A nanobody against a DUF4262 domain-containing protein

The starting design is a nanobody that lays all three CDRs and part of its framework against a DUF4262 domain-containing protein from the Rhizobium/Agrobacterium group.

Target sequence: MHPALKRDVRNNILLAGQHIQAVFPRVGGTGDTFFYTIGNAERGLPELLLIGGFRPEIAMHMLNEIAQYMRERGKAPEEGFLDIGWTLPFKVRKAGGNVRTEYTAQAGEYLGHERYEVIQVMICDGEGRYPGDDGCQFEVPRP

Starting nanobody: QVQLQESGGGLVQAGGSLRLSCAASGNISSYFIMGWYRQAPGKEREFVAAIFGDGSTVYADSVKGRFTISRDNAKNTVYLQMNSLKPEDTAVYYCASDGDLYWGQGTQVTVSS

Structure prediction before any mutation:
Amino acid sequence: MHPALKRDVRNNILLAGQHIQAVFPRVGGTGDTFFYTIGNAERGLPELLLIGGFRPEIAMHMLNEIAQYMRERGKAPEEGFLDIGWTLPFKVRKAGGNVRTEYTAQAGEYLGHERYEVIQVMICDGEGRYPGDDGCQFEVPRP
Amino acid sequence: QVQLQESGGGLVQAGGSLRLSCAASGNISSYFIMGWYRQAPGKEREFVAAIFGDGSTVYADSVKGRFTISRDNAKNTVYLQMNSLKPEDTAVYYCASDGDLYWGQGTQVTVSS
């Protein structure tokens, strides 16, 4: 990781509690837009991954709220529904081993290793269906 | 089927105020996120504001302190209160749910100098 980028990541972790990395597909490409955290692994907590075409302001808010929930409890959420006091729960899952190279690569570069967990965060559509449910209108990979 | 309908747009002088409304066909508390976006002629659609299930809100930097998003579950409506309007706020304003999954048809806001 370039020293200037690593310093920016460290500053965000210090000032905001974590750094949030946004990744956008190439113009005309078919890749996913996604967002993930850096800085939770050093606290013994998972990094969070949100996949979808959310605006950065929206994605950052959701990831910051979930990260604050984790920090207040000192532990990772269990897989399944995550109720942080909103009218609808998030759904969370442990991501597979390839997530660290395909999605959260800069978290590994920052840490200097890949010994950390990633939790994917998902929301429901207007009919209460989450990615992986039949008929869910969000078409979100689940790495 | 989600249907969203905006209203409350119009012509207003700079420094004035407008309140936009977004009526939803379903219960608005069933949407994880409700938001407002805008598109000026020849420009890309941009984020304005969003409201989440706990009532928390986020805003684009360009509207912070001037615009307020809110929801009224009894009226099944999301609002955008726009104060201290500037000519650069001129756009078609769209209501959307769950990020950009469901969109309204838009309402024109024109701010004159």

Numbering runs sequentially along each chain and follows no antibody scheme. In CDR1, Phe32 sits among target Trp86, Leu88, Pro89, Phe90 and Ile123. CDR2 and the framework cover the target helix running through Glu57 to Glu65, while CDR3 meets the target loops around Gly126 and Gln137. All structures are computed, and the effect of each substitution is inferred from those models rather than measured.

1. Phe32→Ser + Ile33→Leu + Asp54→Val greatly reduces predicted binding, and the variant has no reliable pose. Serine removes a ring from a hydrophobic patch, leucine reshapes the side chain facing target Phe54, Ile58 and Met62, and valine cannot keep the hydrogen bond to target Trp86. Any of these may contribute, and the starting design remains the parent sequence.

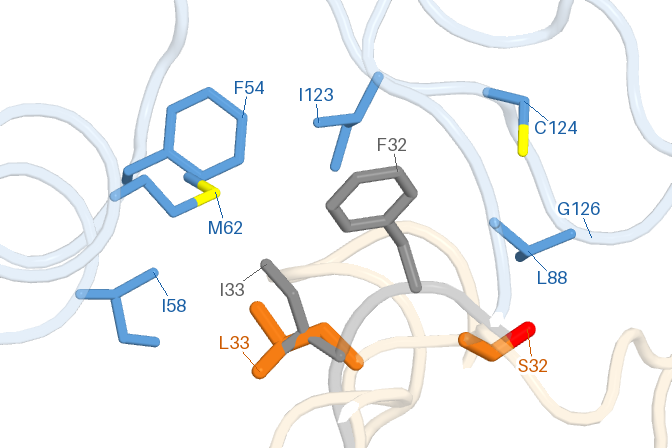
Phe32→Ser and Ile33→Leu are laid onto the parent pose near target Ile58, Leu88 and Ile123, with old side chains gray, new ones orange and target residues blue. Each close-up shows one of several predicted models, with close polar atoms joined by dashes; some don't hold up in repeat predictions, and the text doesn't count them.

2. Phe32→Gln + Asp54→Gly + Val58→Lys ranks far worse and cannot be placed with confidence. Glutamine makes position 32 polar, glycine deletes a side chain touching target Trp86, and lysine puts a long cation where valine rests against target Glu57 and His61. Their effects cannot be separated.

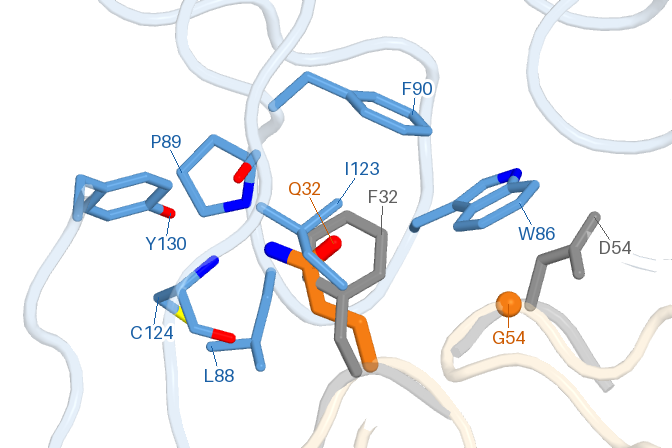
Phe32→Gln and Asp54→Gly are overlaid on the parent pose near target Trp86, Leu88 and Phe90.

3. For Gly53→Ser + Asp54→Tyr + Tyr102→Leu, the predicted effect is strongly negative, with no dependable pose. The two CDR2 substitutions add bulk beside target Trp86 and may crowd it. In CDR3, leucine lacks the hydroxyl available to Tyr102, which hydrogen-bonds to target Gln137.

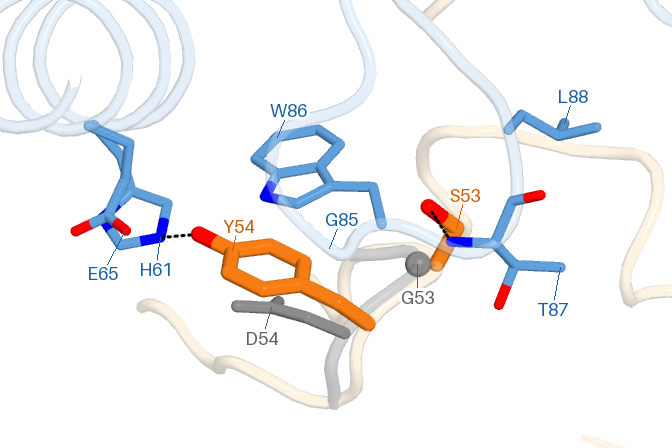
Asp54→Tyr and Gly53→Ser appear with target Glu65, Trp86 and Thr87.

4. Ser30→Tyr + Ile33→Gln + Ala50→Phe is predicted to diminish binding sharply. The geometry is uncertain, but Ile33 and Ala50 both touch target Ile58 in the parent, so an amide and a large ring may suit this close, nonpolar contact poorly. Ser30 has only glancing contacts to lose.

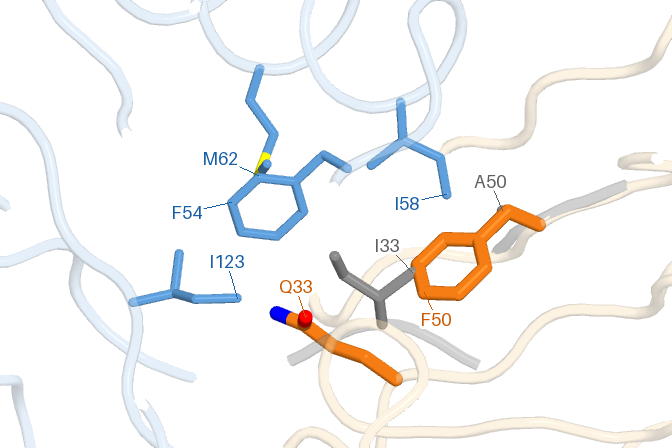
Ile33→Gln and Ala50→Phe are laid onto the parent pose beside target Phe54, Ile58 and Met62.

5. With Gly53→Arg + Ser56→Asn + Leu101→Tyr, the modelled interface deteriorates severely, leaving no trustworthy pose. In the parent, Gly53 skims target Trp86, Ser56 hydrogen-bonds to target His61, and Leu101 lies against target Asp125, Gln137 and Phe138. Each replacement is larger, so crowding is plausible.

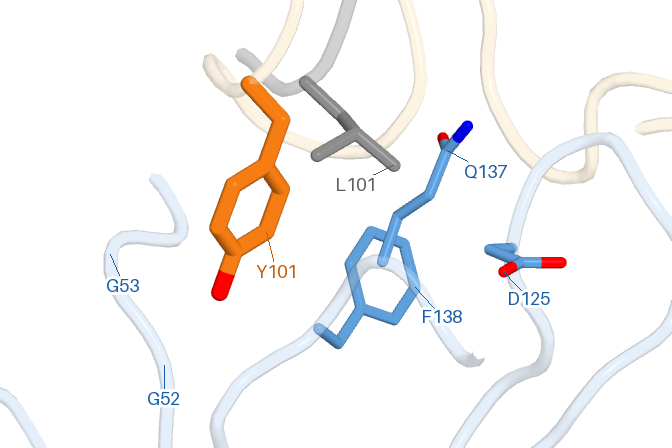
Leu101→Tyr appears with target Asp125, Gln137 and Phe138.

6. Ile33→Val + Phe52→Tyr ranks far worse, and its placement is unresolved. Valine shortens position 33 by one carbon, while tyrosine adds a hydroxyl to a ring surrounded by target Ile58, His61, Met62 and Trp86. That hydroxyl may find neither room nor a partner.

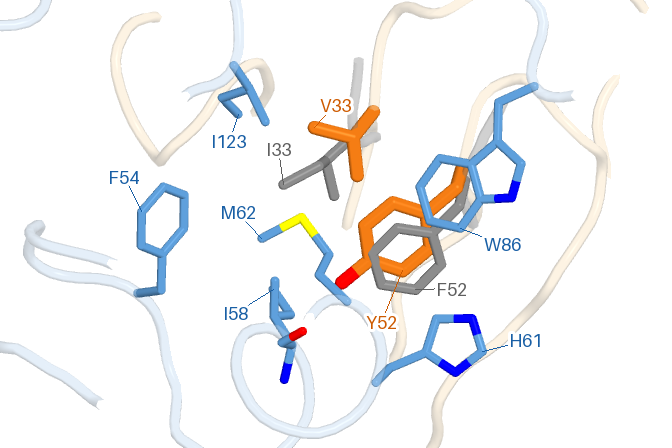
Phe52→Tyr and Ile33→Val are overlaid on the parent pose among target Ile58, His61, Met62 and Trp86.

7. Phe32→Lys + Gly53→Ser + Tyr102→Thr greatly reduces predicted binding and yields no convincing pose. Lysine would bring a charge into the hydrophobic patch around target Leu88 and Ile123. Serine may restrict the CDR2 backbone, and threonine is probably too short to reach target Gln137.

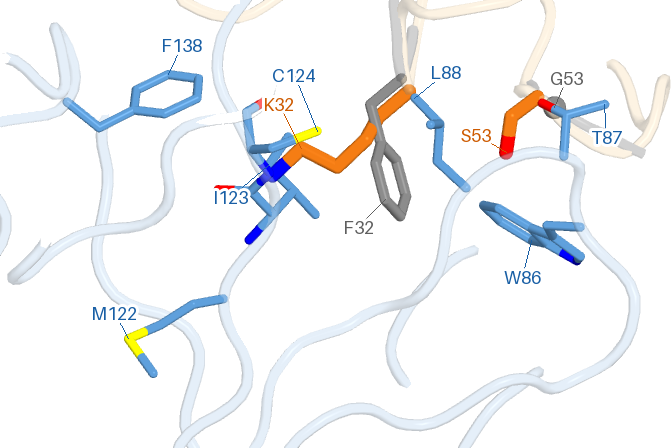
Phe32→Lys and Gly53→Ser are laid onto the parent pose near target Trp86, Leu88 and Ile123.

8. Phe32→Gln + Asp54→Asn improves predicted binding and becomes the parent sequence. Asn54 removes a negative charge beside target Glu65 and hydrogen-bonds to it, giving up the bond to target Trp86 while still touching that residue. Gln32 keeps contact with target Trp86 and Leu88 and bonds to the latter's backbone, but loses the rest of the patch. Elsewhere, Tyr102 gains contact with target Gly126, and Asp98 parts from target Phe138. Relief of charge repulsion is a likely explanation, although neither substitution is tested alone.

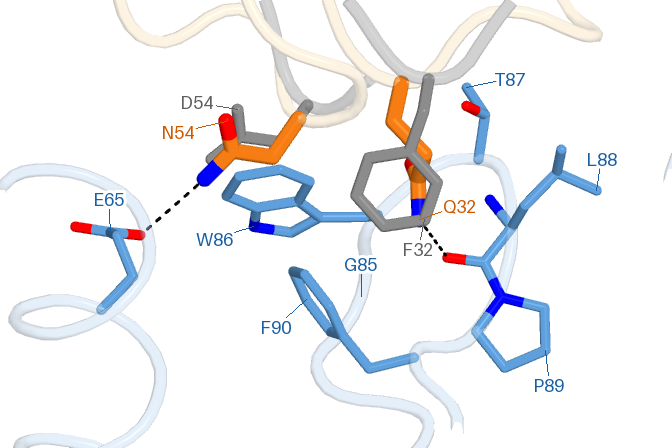
Phe32→Gln and Asp54→Asn appear with target Glu65, Trp86 and Leu88.

9. Ile33→Tyr + Phe52→Ser + Tyr102→Phe has a strongly negative predicted effect, with no settled pose. Beside target Ile58 and Met62, position 33 gains a ring and position 52 loses one, which could crowd one spot and hollow out the other. Position 102, hydrogen-bonded to target Gly126 and Gln137 in the parent, loses its hydroxyl.

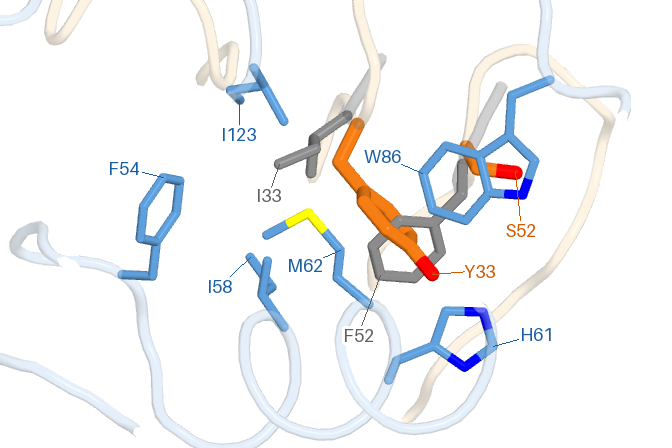
Ile33→Tyr and Phe52→Ser are overlaid on the parent pose near target Ile58, Met62 and Trp86.

10. Ser29→Val + Phe52→Leu + Gly53→Tyr ranks far worse and gives no reliable geometry. Ser29 bonds to target Thr87 through its backbone, which valine could also do. Likelier causes are the loss of the flat ring at 52 and the added bulk at 53, both beside target Trp86.

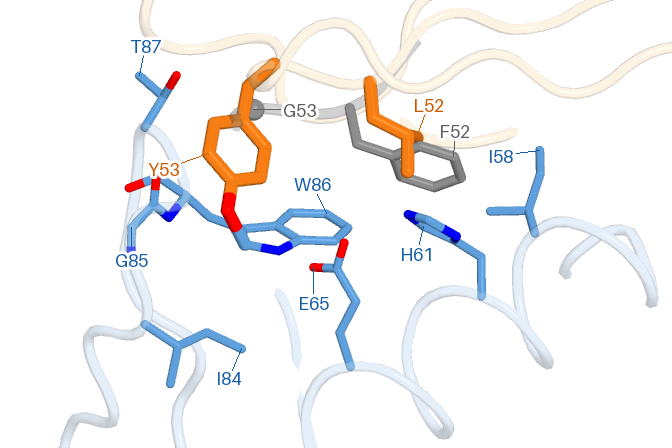
Phe52→Leu and Gly53→Tyr appear with target His61, Trp86 and Thr87.

11. Ser56→Arg + Tyr102→Lys is predicted to diminish binding greatly, and the pose becomes uncertain. The parent residues hydrogen-bond to target His61 and to target Gly126 and Gln137, respectively. Flexible cations can donate hydrogen bonds too, but probably not with the same reach and direction.

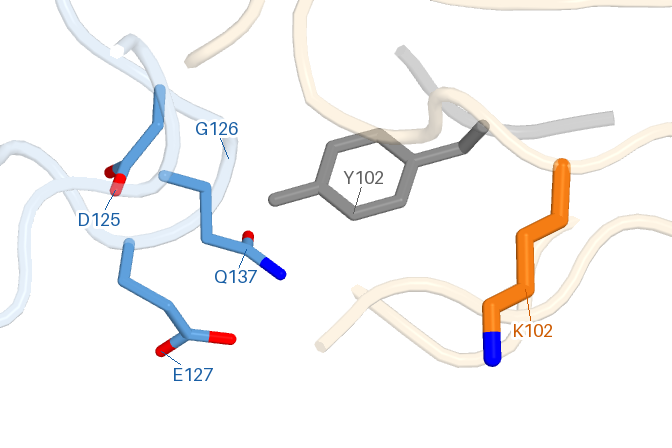
Tyr102→Lys is laid onto the parent pose beside target Gly126 and Gln137.

12. With Phe52→Tyr + Asn54→Gly, predicted binding is much reduced, and no dependable pose emerges. Glycine cannot supply the side-chain bond to target Glu65 or the packing against target Trp86. Tyrosine at 52 and glycine at 54 have each accompanied an earlier loss, so both remain suspect.

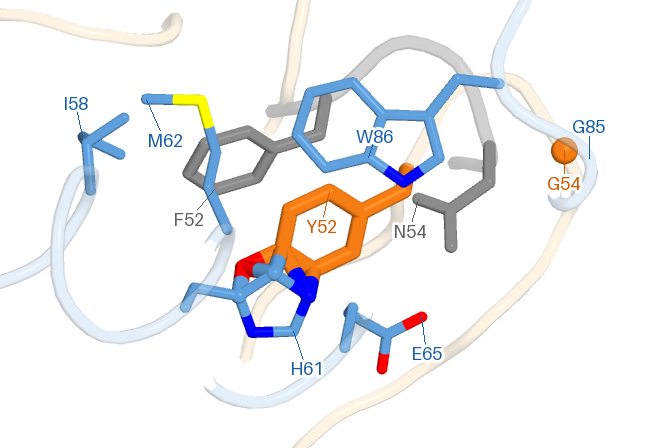
Phe52→Tyr and Asn54→Gly appear with target Met62, Glu65 and Trp86.

13. Ser30→Leu + Ser56→Ala ranks far worse. Leu30 makes more contact than serine did, reaching target Leu88, Gly126 and Glu127, whereas Ala56 loses the hydrogen bond to target His61 and only grazes the helix. That bond may be worth more than the added packing, though leucine beside an acidic residue could carry its own cost.

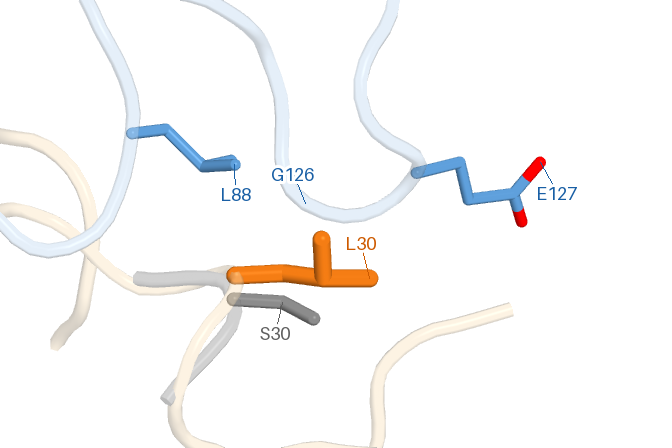
Ser30→Leu appears with target Leu88, Gly126 and Glu127.

14. Tyr31→Phe + Gln32→Phe + Ile33→Val is predicted to boost binding and becomes the parent sequence. The restored Phe32 gives up the backbone bond to target Leu88 but spreads across target Trp86, Leu88, Pro89, Phe90, Ile123 and Cys124. Phe31 touches target Gly126 as tyrosine did, and Val33 keeps target Ile58 while losing target Phe54 and Met62. Refilling the hydrophobic patch plausibly helps, but the substitutions share the credit. Valine's acceptance here also points toward Tyr52 as the problem in variant 6.

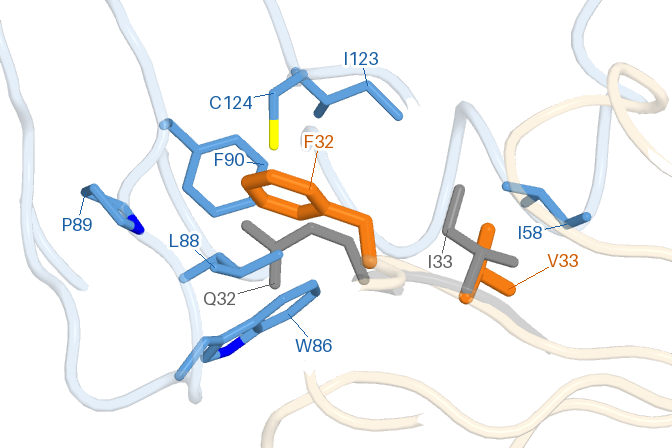
Gln32→Phe and Ile33→Val appear with target Ile58, Trp86, Phe90 and Ile123.

15. With Gly53→Asp + Asp100→Gly, the modelled interface deteriorates sharply, and the nanobody cannot be placed reliably. The old contacts explain little, since binder Gly53 only brushes target Trp86 and Thr87, and Asp100 scarcely meets the target's own Gly53. Exchanging glycines may instead alter the shapes of the loops.

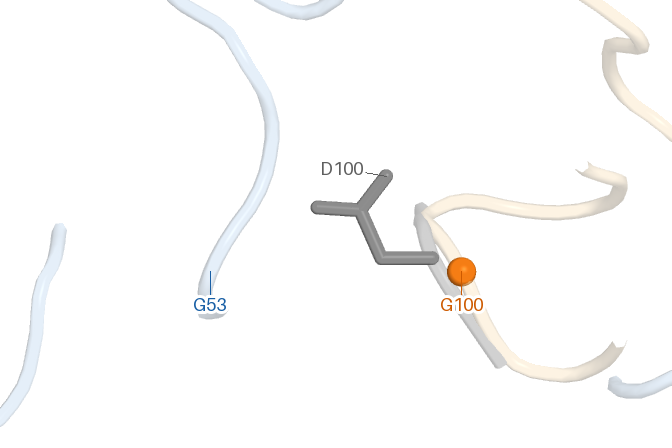
Asp100→Gly is overlaid on the parent pose beside target Gly53.

16. For Ser29→Ala + Asn54→Lys, the predicted effect is strongly negative. Yet Lys54 forms a salt bridge with target Glu65 and still touches target Trp86, while Ala29 gains a backbone hydrogen bond to target Thr87. Phe52 does lose contact with target Met62, hinting at a shift in CDR2, but the contacts do not fully explain so large a drop.

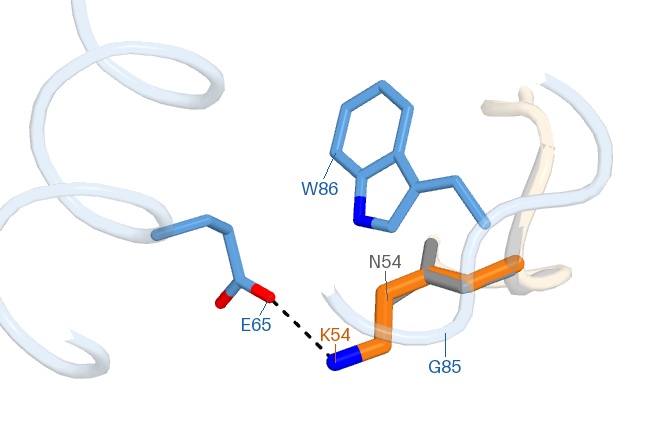
Asn54→Lys appears with target Glu65, Gly85 and Trp86.

17. Phe52→Pro + Tyr102→Asn greatly reduces predicted binding and leaves the pose undetermined. Proline removes the ring between the target helix and target Trp86 and may distort CDR2. Asparagine is probably too short to bridge target Gly126 and Gln137 as tyrosine does.

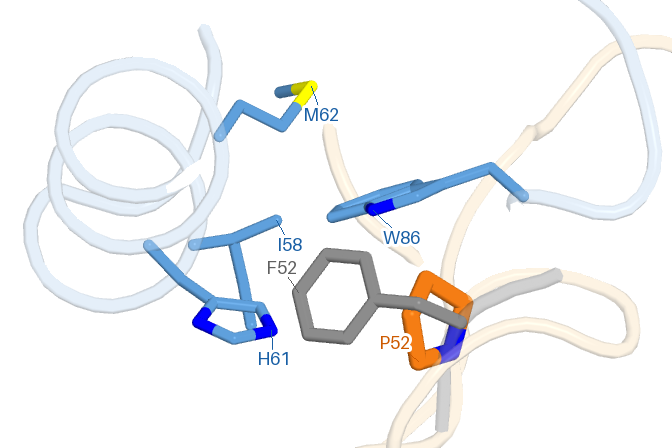
Phe52→Pro appears with target Ile58, His61, Met62 and Trp86.

The best design is variant 14, which ranks far better than the start and has a confidently predicted interface. Its net substitutions are Tyr31→Phe + Ile33→Val + Asp54→Asn.

Final nanobody: QVQLQESGGGLVQAGGSLRLSCAASGNISSFFVMGWYRQAPGKEREFVAAIFGNGSTVYADSVKGRFTISRDNAKNTVYLQMNSLKPEDTAVYYCASDGDLYWGQGTQVTVSS

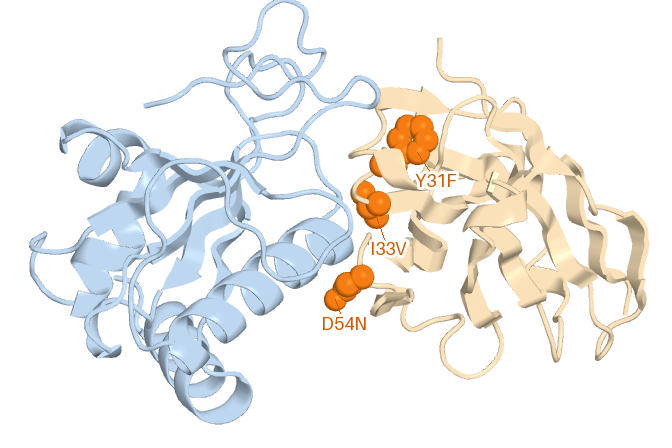
The final complex shows the target in pale blue and the nanobody in pale orange, with side chains that differ from the start as orange spheres.

The predictions favor two aromatic anchors on the binder: Phe32 in the patch around target Leu88, Phe90 and Ile123, and Phe52 among target Ile58, His61, Met62 and Trp86. Glutamine can be accommodated at 32, whereas every variant that replaces Phe52 ranks far worse. Small nonpolar residues at 33 and 50 cover target Ile58, framework Tyr37 and Phe47 meet target Arg55, and Leu101 rests against target Phe138.

Around this core, the models prefer neutral hydrogen-bonding side chains: Asn54 for target Glu65, Ser56 for target His61, and Tyr102 for target Gly126 and Gln137. They argue against either charge at 54, any side chain in place of binder Gly53, and bulky or polar residues at 33. Because every variant combines substitutions, these preferences remain inferences from predicted trends.